Our target is a bacterial protein containing a DUF4177 domain, and our binder is a nanobody.

Target sequence: MNKRWEYGQIFVHNPEQFGGFPREGLDLEKVQRAGAEGWELVSSIPYTTPEGEVRGSFLLFKREASPSGK

Starting nanobody: EVQLVESGGGLVEAGGSLRLSCVASGLTVSKYNMAWFRQVPGQEREFVSHISGSGGSTYYADSVKGRFTISRDNAKNAMYLQMNELKPDDTAVYYCAAVRSAVDFINGYGRYDFWGQGTQVTVSS

A model of the two together, with the target as the first chain:
């Protein structure tokens, strides 16, 4: 029997940078809450503006689905 | 206390349209992942459509894609399902459902904590 996956996402902004070095770490509070809800982080997908600036990333999560909603 | 109340069901001829409403109290719809499910007696409940919390992204079961449109109105604290080109196979009790999560759901196949009592849609041929 194949598992069915539920997918979710969170957008995280890039931290402020100075000379190419971040001044502070990523704000991952939502990631910690996602973990407490049983989500597994799968990948990140950079969000790039039309001008080519990477503003942040969509974090892609998965967990086992519940197809009946219950 | 959270309540979800569906309305807008009824009897309609095949090819017709209906718009279902789900009005919420005790929760703010823009902060919740929300979905429509449907059920025919004696069958398992079937996913129909989903709208994510803050992002507002939508997802549809293949059987309704292109015919149904999910939406919400944050000012009225309501979610809607516009059902066009209705077929007899769309006959079911339709339920709205909601859950709070740290993530915005993409495909909506998760567990939902809050459920309405349902509204009957009957499509005659």
């Amino acid at each position: 029997m194949n598992k069915r996956w539920e997918y979710g996402q969170i957008f995280v902004h890039n931290p402020e940078q100075f000379g190419g070095f971040p001044r502070e770490g990523l704000d991952l509070e939502k990631v910690q809450r996602a973990g407490a809800e049983g989500w597994e982080l799968v990948s990140s997908i950079p969000y790039t503006t039309p001008e080519g600036e990477v503003r942040g990333s969509f974090l892609l999560f998965k967990r086992e689905a519940s197809p009946s909603g219950k | 206390e959270v309540q979800l109340v569906e309305s807008g069901g009824g009897l309609v001829e095949a090819g017709g349209s209906l718009r279902l409403s789900c009005v919420a109290s005790g929760l703010t719809v823009s902060k919740y992942n929300m979905a429509w499910f449907r059920q025919v007696p004696g069958q398992e409940r079937e996913f129909v459509s989903h709208i994510s919390g803050s992002g507002g992204s939508t997802y549809y079961a293949d059987s309704v894609k292109g015919r149904f449109t999910i939406s919400r109105d944050n000012a009225k604290n309501a979610m809607y399902l516009q059902m066009n080109e209705l077929k007899p196979d769309d006959t079911a009790v339709y339920y709205c459902a909601a859950v709070r999560s740290a993530v915005d759901f993409i495909n909506g196949y998760g567990r939902y904590d809050f459920w309405g009592q349902g509204t009957q849609v009957t499509v005659s041929s």

The site combines a strand running through target residues E6 to I10, a helix carrying K30, R33, A34 and E37, the nearby W39, and the C-terminal tail. The nanobody reaches it mainly through CDR3, which spans every position from 101 to 112 discussed here. Binder residues D104 and I106 pair with the strand's backbone, while framework residues F37 and W115 rest against the tail. Numbering is sequential along each chain, not an antibody scheme.

All the structures and binding effects that follow come from computer prediction, not bench experiments. Each variant is built on the working design, the best so far, and compared with it.

## Variant 1

We begin with A102P, F105Y and R111E, and predicted affinity falls. P102 still meets the target helix, but proline has no backbone NH, and alanine's hydrogen bond to target E37 disappears. Y105 stays against target W39 and adds a hydrogen bond to R63. Position 111 makes only glancing contact before and after. The lost bond may contribute, and we keep the starting design.

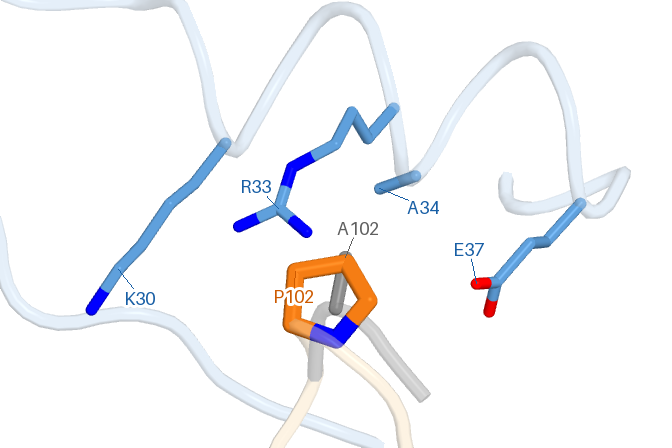
A102P beside target K30, R33, A34 and E37, with the old side chain gray, the new one orange and target residues blue. Throughout, dashed lines are the polar contacts of just the one model drawn; the discussion ignores those that don't recur across predictions.

## Variant 2

With G55F, A102V and F105Y, predicted affinity is essentially unchanged. In CDR2, F55 reaches target Q9 and F58, where glycine had no steady contact. V102 keeps the bond to target E37 and spreads beyond R33 to I10, K30 and A34, while Y105 again bonds to R63. The contacts don't explain why these additions bring no gain, and none is carried forward.

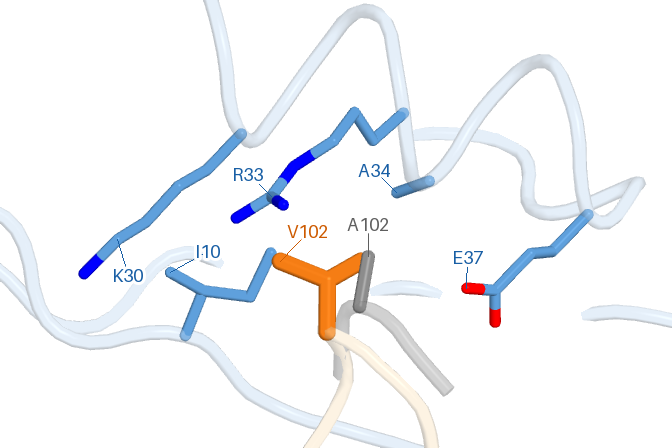
A102V with target I10, K30, R33, A34 and E37.

## Variant 3

Next come F105T, I106E and R111S, and predicted binding is weaker. The nanobody adopts a different pose. T105 leaves target E6 and W39 for F11 and K30, E106 loses isoleucine's pairing with Y7, and S111 only grazes the strand. Replacing two hydrophobic side chains with polar ones plausibly undermines the original fit.

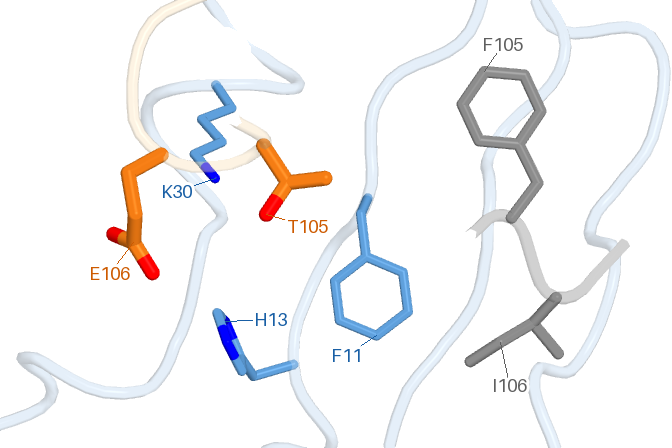
I106E and F105T near target F11, H13 and K30, with the old binder laid onto the new pose.

## Variant 4

S101N, V103Y and R111T make predicted affinity much lower. No reliable pose emerges, so we can reason only from the old contacts. S101 hydrogen-bonds to target E37, and V103 nestles among G8, Q9, I10, A34 and W39. Tyrosine may be too large for that space.

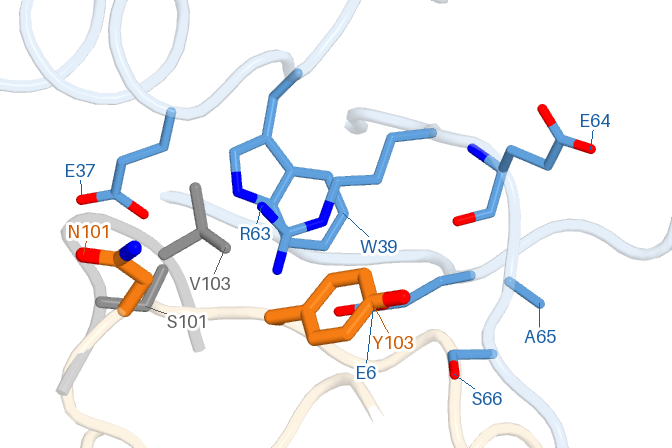
V103Y and S101N overlaid on the earlier pose, with target E6, E37, W39 and R63 through S66.

## Variant 5

For S101K, A102K and Y112D, predicted affinity decreases sharply, and the placement is again uncertain. Lysines might seem good partners for target E37, but they replace small residues already bonded to it, and target K30 and R33 could repel them. Y112D meanwhile alters a residue whose backbone pairs with target G69.

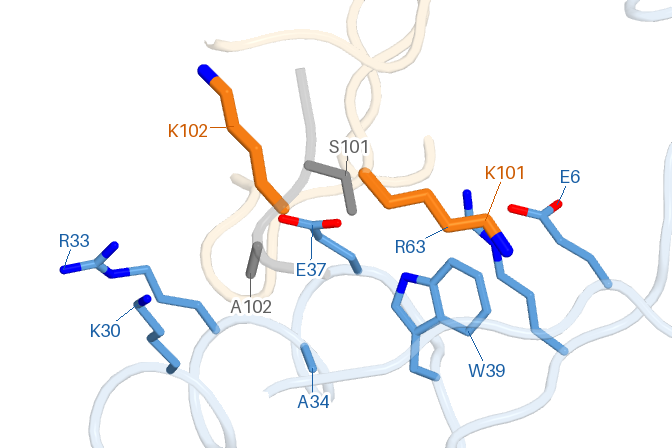
A102K and S101K overlaid on the earlier pose, with target E6, K30, R33, A34, E37, W39 and R63.

## Variant 6

Combining A102I, I106W and R111T lowers predicted affinity. I102 makes the same helix contacts that valine did, and T111 merely brushes target E6. W106, however, has no steady contact, whereas isoleucine lay along target Y7, G8 and Q9 and paired with the backbone. Losing that grip is the likeliest cost.

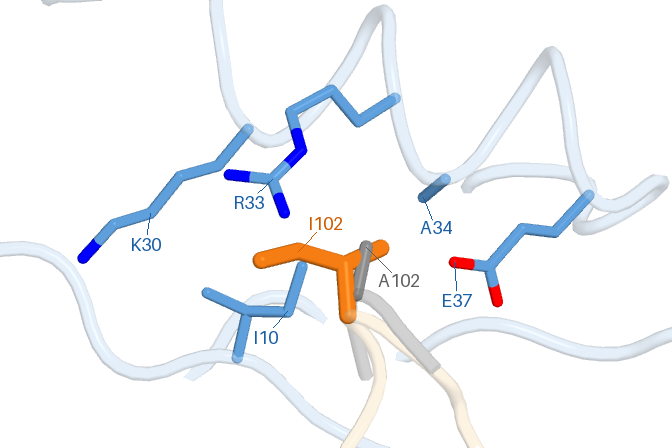
A102I with target I10, K30, R33, A34 and E37.

## Variant 7

Now take A102V, F105V and G110Y: predicted binding is weaker. The pose changes, leaving V102 without a steady partner and moving V105 from target W39 to K30. G110 had a backbone bond to target E6, but Y110 pairs with Q9 instead. A smaller side chain at 105 or a bulkier one at 110 could be responsible.

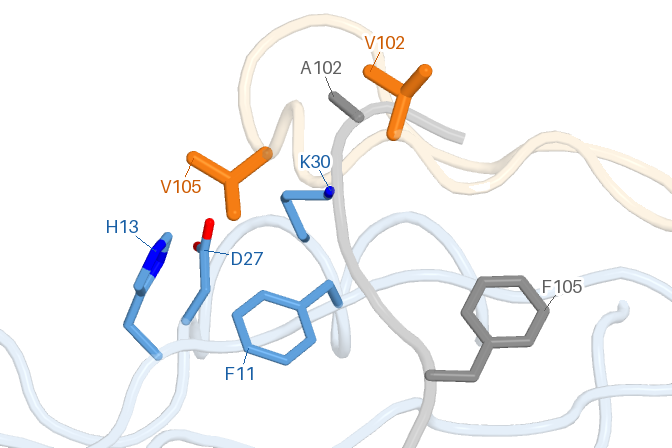
F105V and A102V near target F11, H13, D27 and K30, with the old binder laid onto the new pose.

## Variant 8

Under A102G, D104R and Y109D, predicted affinity falls steeply, with no dependable complex to inspect. Glycine removes the methyl group beside target R33, arginine reverses the charge where the binder pairs with Q9, and aspartate removes the ring against R4. Any of these could matter. The starting sequence remains our working design.

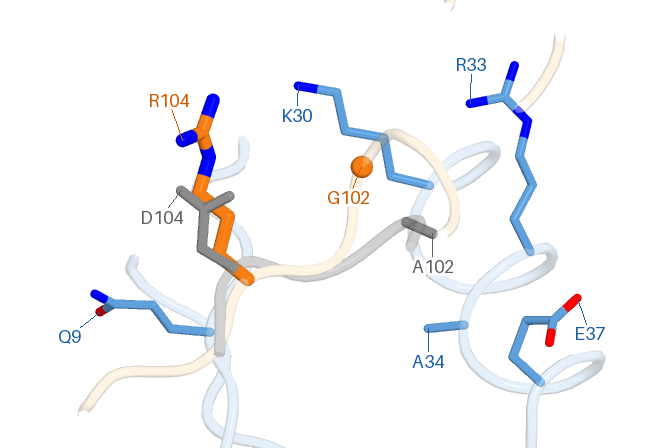
D104R and A102G with target Q9, K30, R33, A34 and E37.

## Variant 9

With A102V, F105Y and N107M, predicted affinity rises. V102 covers target I10, K30, R33 and A34, though its backbone bond to E37 is gone. Y105 keeps its ring against target W39 and bonds to R63, as its added hydroxyl allows. N107 had bonded to the backbone of target W5 and Y7; M107 pairs backbone to backbone with Y7 and lies against it. Binder Y109 also gains contact with target A65, S66 and P67.

Variant 2 shares two of these mutations, which points toward methionine, but it also carried G55F, so the comparison is imperfect. All three mutations enter the working design.

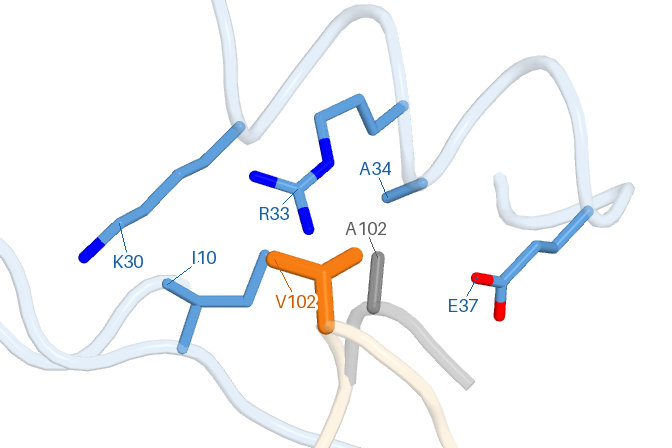
A102V shown against target I10, K30, R33, A34 and E37.

## Variant 10

V102P, I106E and G108P leave predicted binding far weaker, without a trustworthy pose. V102 had covered the target helix, I106 had held the strand, and G108 had only skimmed E6. Two prolines may restrict the loop's shape, while glutamate puts a charge where a hydrophobic side chain lay against target G8 and Q9.

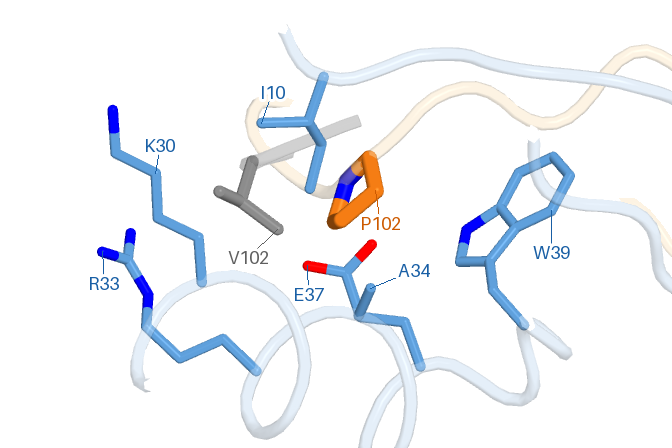
V102P overlaid on the earlier pose, with target I10, K30, R33, A34, E37 and W39.

## Variant 11

Here we have V103L, G110D and R111D, and predicted affinity is much lower. The model cannot settle on a pose. Leucine may fit poorly in valine's niche, and D110 brings negative charge toward target E6. In the working design, R111 now lies along target R63, S66, G69 and K70 and bonds to the backbone of E64. Aspartate would relieve the like-charge pairing with R63 but probably lacks arginine's reach.

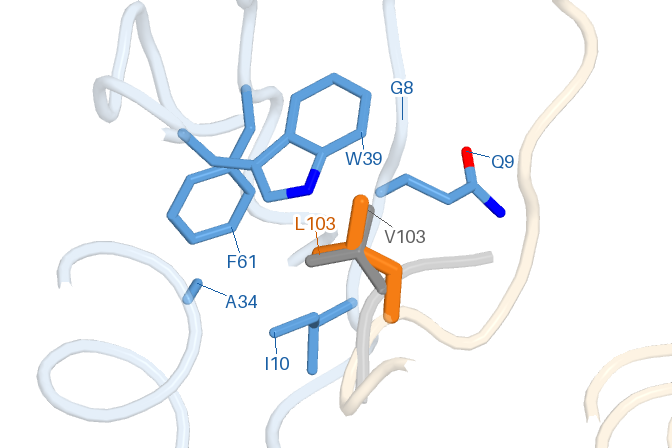
V103L with target G8, Q9, I10, A34, W39 and F61.

## Variant 12

Y105I, M107N and R111N bring a large decrease in predicted affinity. I105 still touches target W39 but cannot hydrogen-bond to R63. N107 recovers its original bonds to the strand, while N111 gives up arginine's hold on the tail. Elsewhere, binder V102 regains its bond to target E37, but V103 loses A34 and framework F37 loses G69. The losses around R63 and the tail plausibly outweigh the recovered bonds.

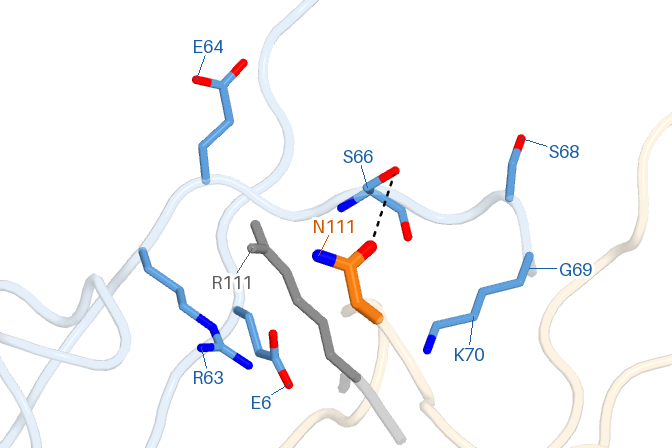
R111N with target E6, R63, E64, S66, S68, G69 and K70.

## Variant 13

Predicted affinity for Y105L, I106N and R111G is far lower, and no convincing pose appears. Leucine lacks the hydroxyl for target R63, asparagine puts a polar group against G8 and Q9, and glycine has no side chain to lay along the tail. We cannot separate these effects, and variant 9 remains the working design.

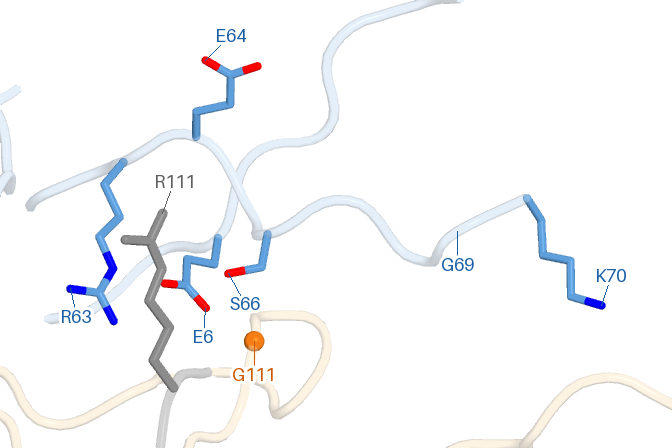
R111G with target E6, R63, E64, S66, G69 and K70.

## Variant 14

G53W, G55F and S57T all sit in CDR2, and predicted affinity increases. None of the old residues touched the target steadily. W53 still doesn't, and T57 only grazes target Q9, but F55 settles against target F11 and F58. Binder D104 gains a further hydrogen bond to Q9, while V103 loses contact with it.

The aromatic cluster is an attractive explanation, although G55F also appeared in variant 2, without the F11 contact and without a net gain. We carry all three mutations forward.

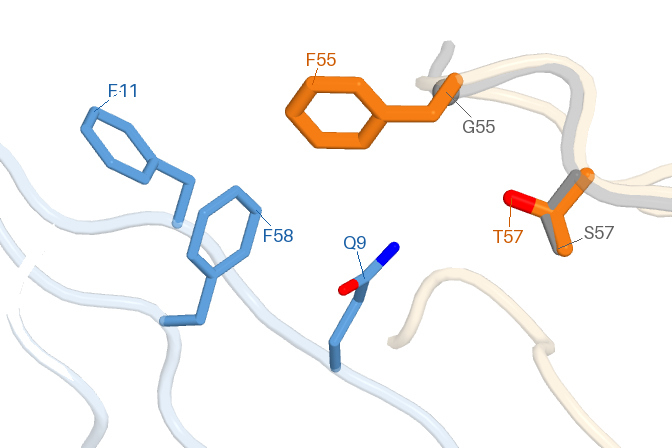
G55F and S57T with target Q9, F11 and F58.

## Variant 15

With S101I, Y105F and Y112Q, predicted binding becomes much weaker and the pose is unresolved. The first two mutations remove hydroxyls from residues bonded to target E37 and R63, and the third removes the ring at a position touching G69. The starting design held a pose with F105, so that reversion alone seems an unlikely explanation.

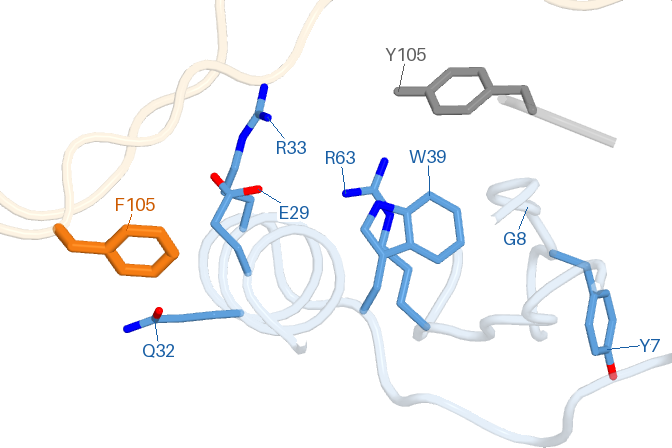
Y105F overlaid on the earlier pose, with target Y7, G8, E29, Q32, R33, W39 and R63.

## Variant 16

G108R, Y109W and R111L cause predicted affinity to fall sharply, leaving no credible pose. Y109 had bonded to target R4 and E6 and lain against A65 through P67, a fit that tryptophan may not reproduce. Leucine cannot offer arginine's side-chain hydrogen bonds, and replacing G108 may stiffen the loop. The working design stays as it is.

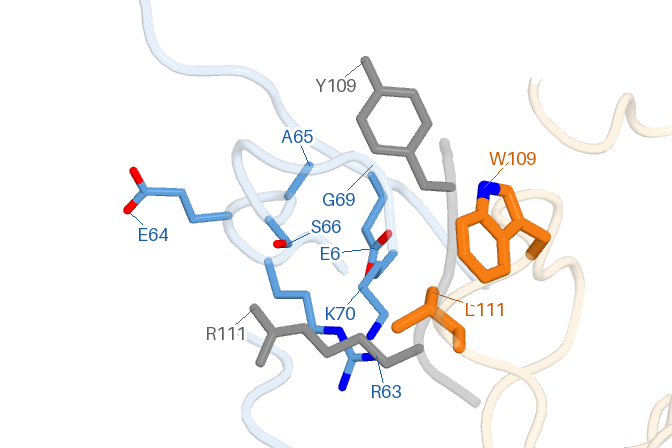
R111L and Y109W with target E6, R63 through S66, G69 and K70.

## What the target wants

The best design is variant 14, carrying G53W, G55F, S57T, A102V, F105Y and N107M. Its modelled interface is confident, and its predicted affinity is far higher than at the start.

Final nanobody: EVQLVESGGGLVEAGGSLRLSCVASGLTVSKYNMAWFRQVPGQEREFVSHISWSFGTTYYADSVKGRFTISRDNAKNAMYLQMNELKPDDTAVYYCAAVRSVVDYIMGYGRYDFWGQGTQVTVSS

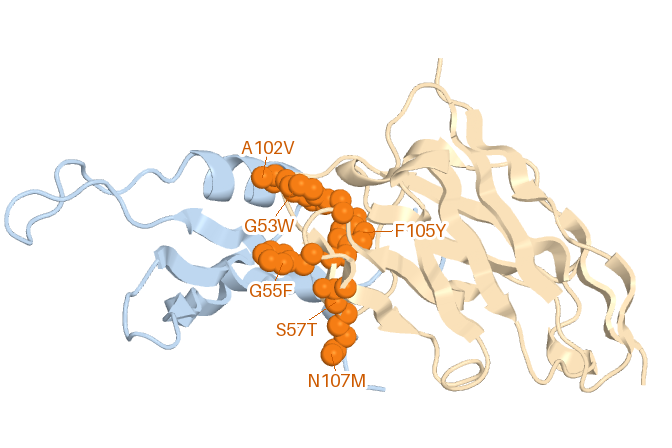
The final complex, with the target pale blue, the binder pale orange and side chains that differ from the start as orange spheres.

Because mutations always came in groups, the lessons for single positions are inferences. The predictions favor a CDR3 that pairs with the target strand through D104, I106 and M107, with hydrophobic side chains at the latter two. Toward the helix, they favor a small hydrogen-bonding serine at 101 for target E37, and compact valines at 102 and 103. Tyrosine at 105 serves both target W39 and R63. Binder Y109, R111 and Y112 hold the tail with help from the framework, and in CDR2 an aromatic residue at 55 can meet target F11 and F58.

The predictions argue against extra bulk at 101 or 103, proline or lysine at 102, nonaromatic residues at 105, polar or oversized residues at 106, and filling in the glycines at 108 and 110. They also favor keeping R111 despite its positively charged neighbors on the target: every variant that replaces it has weaker predicted binding.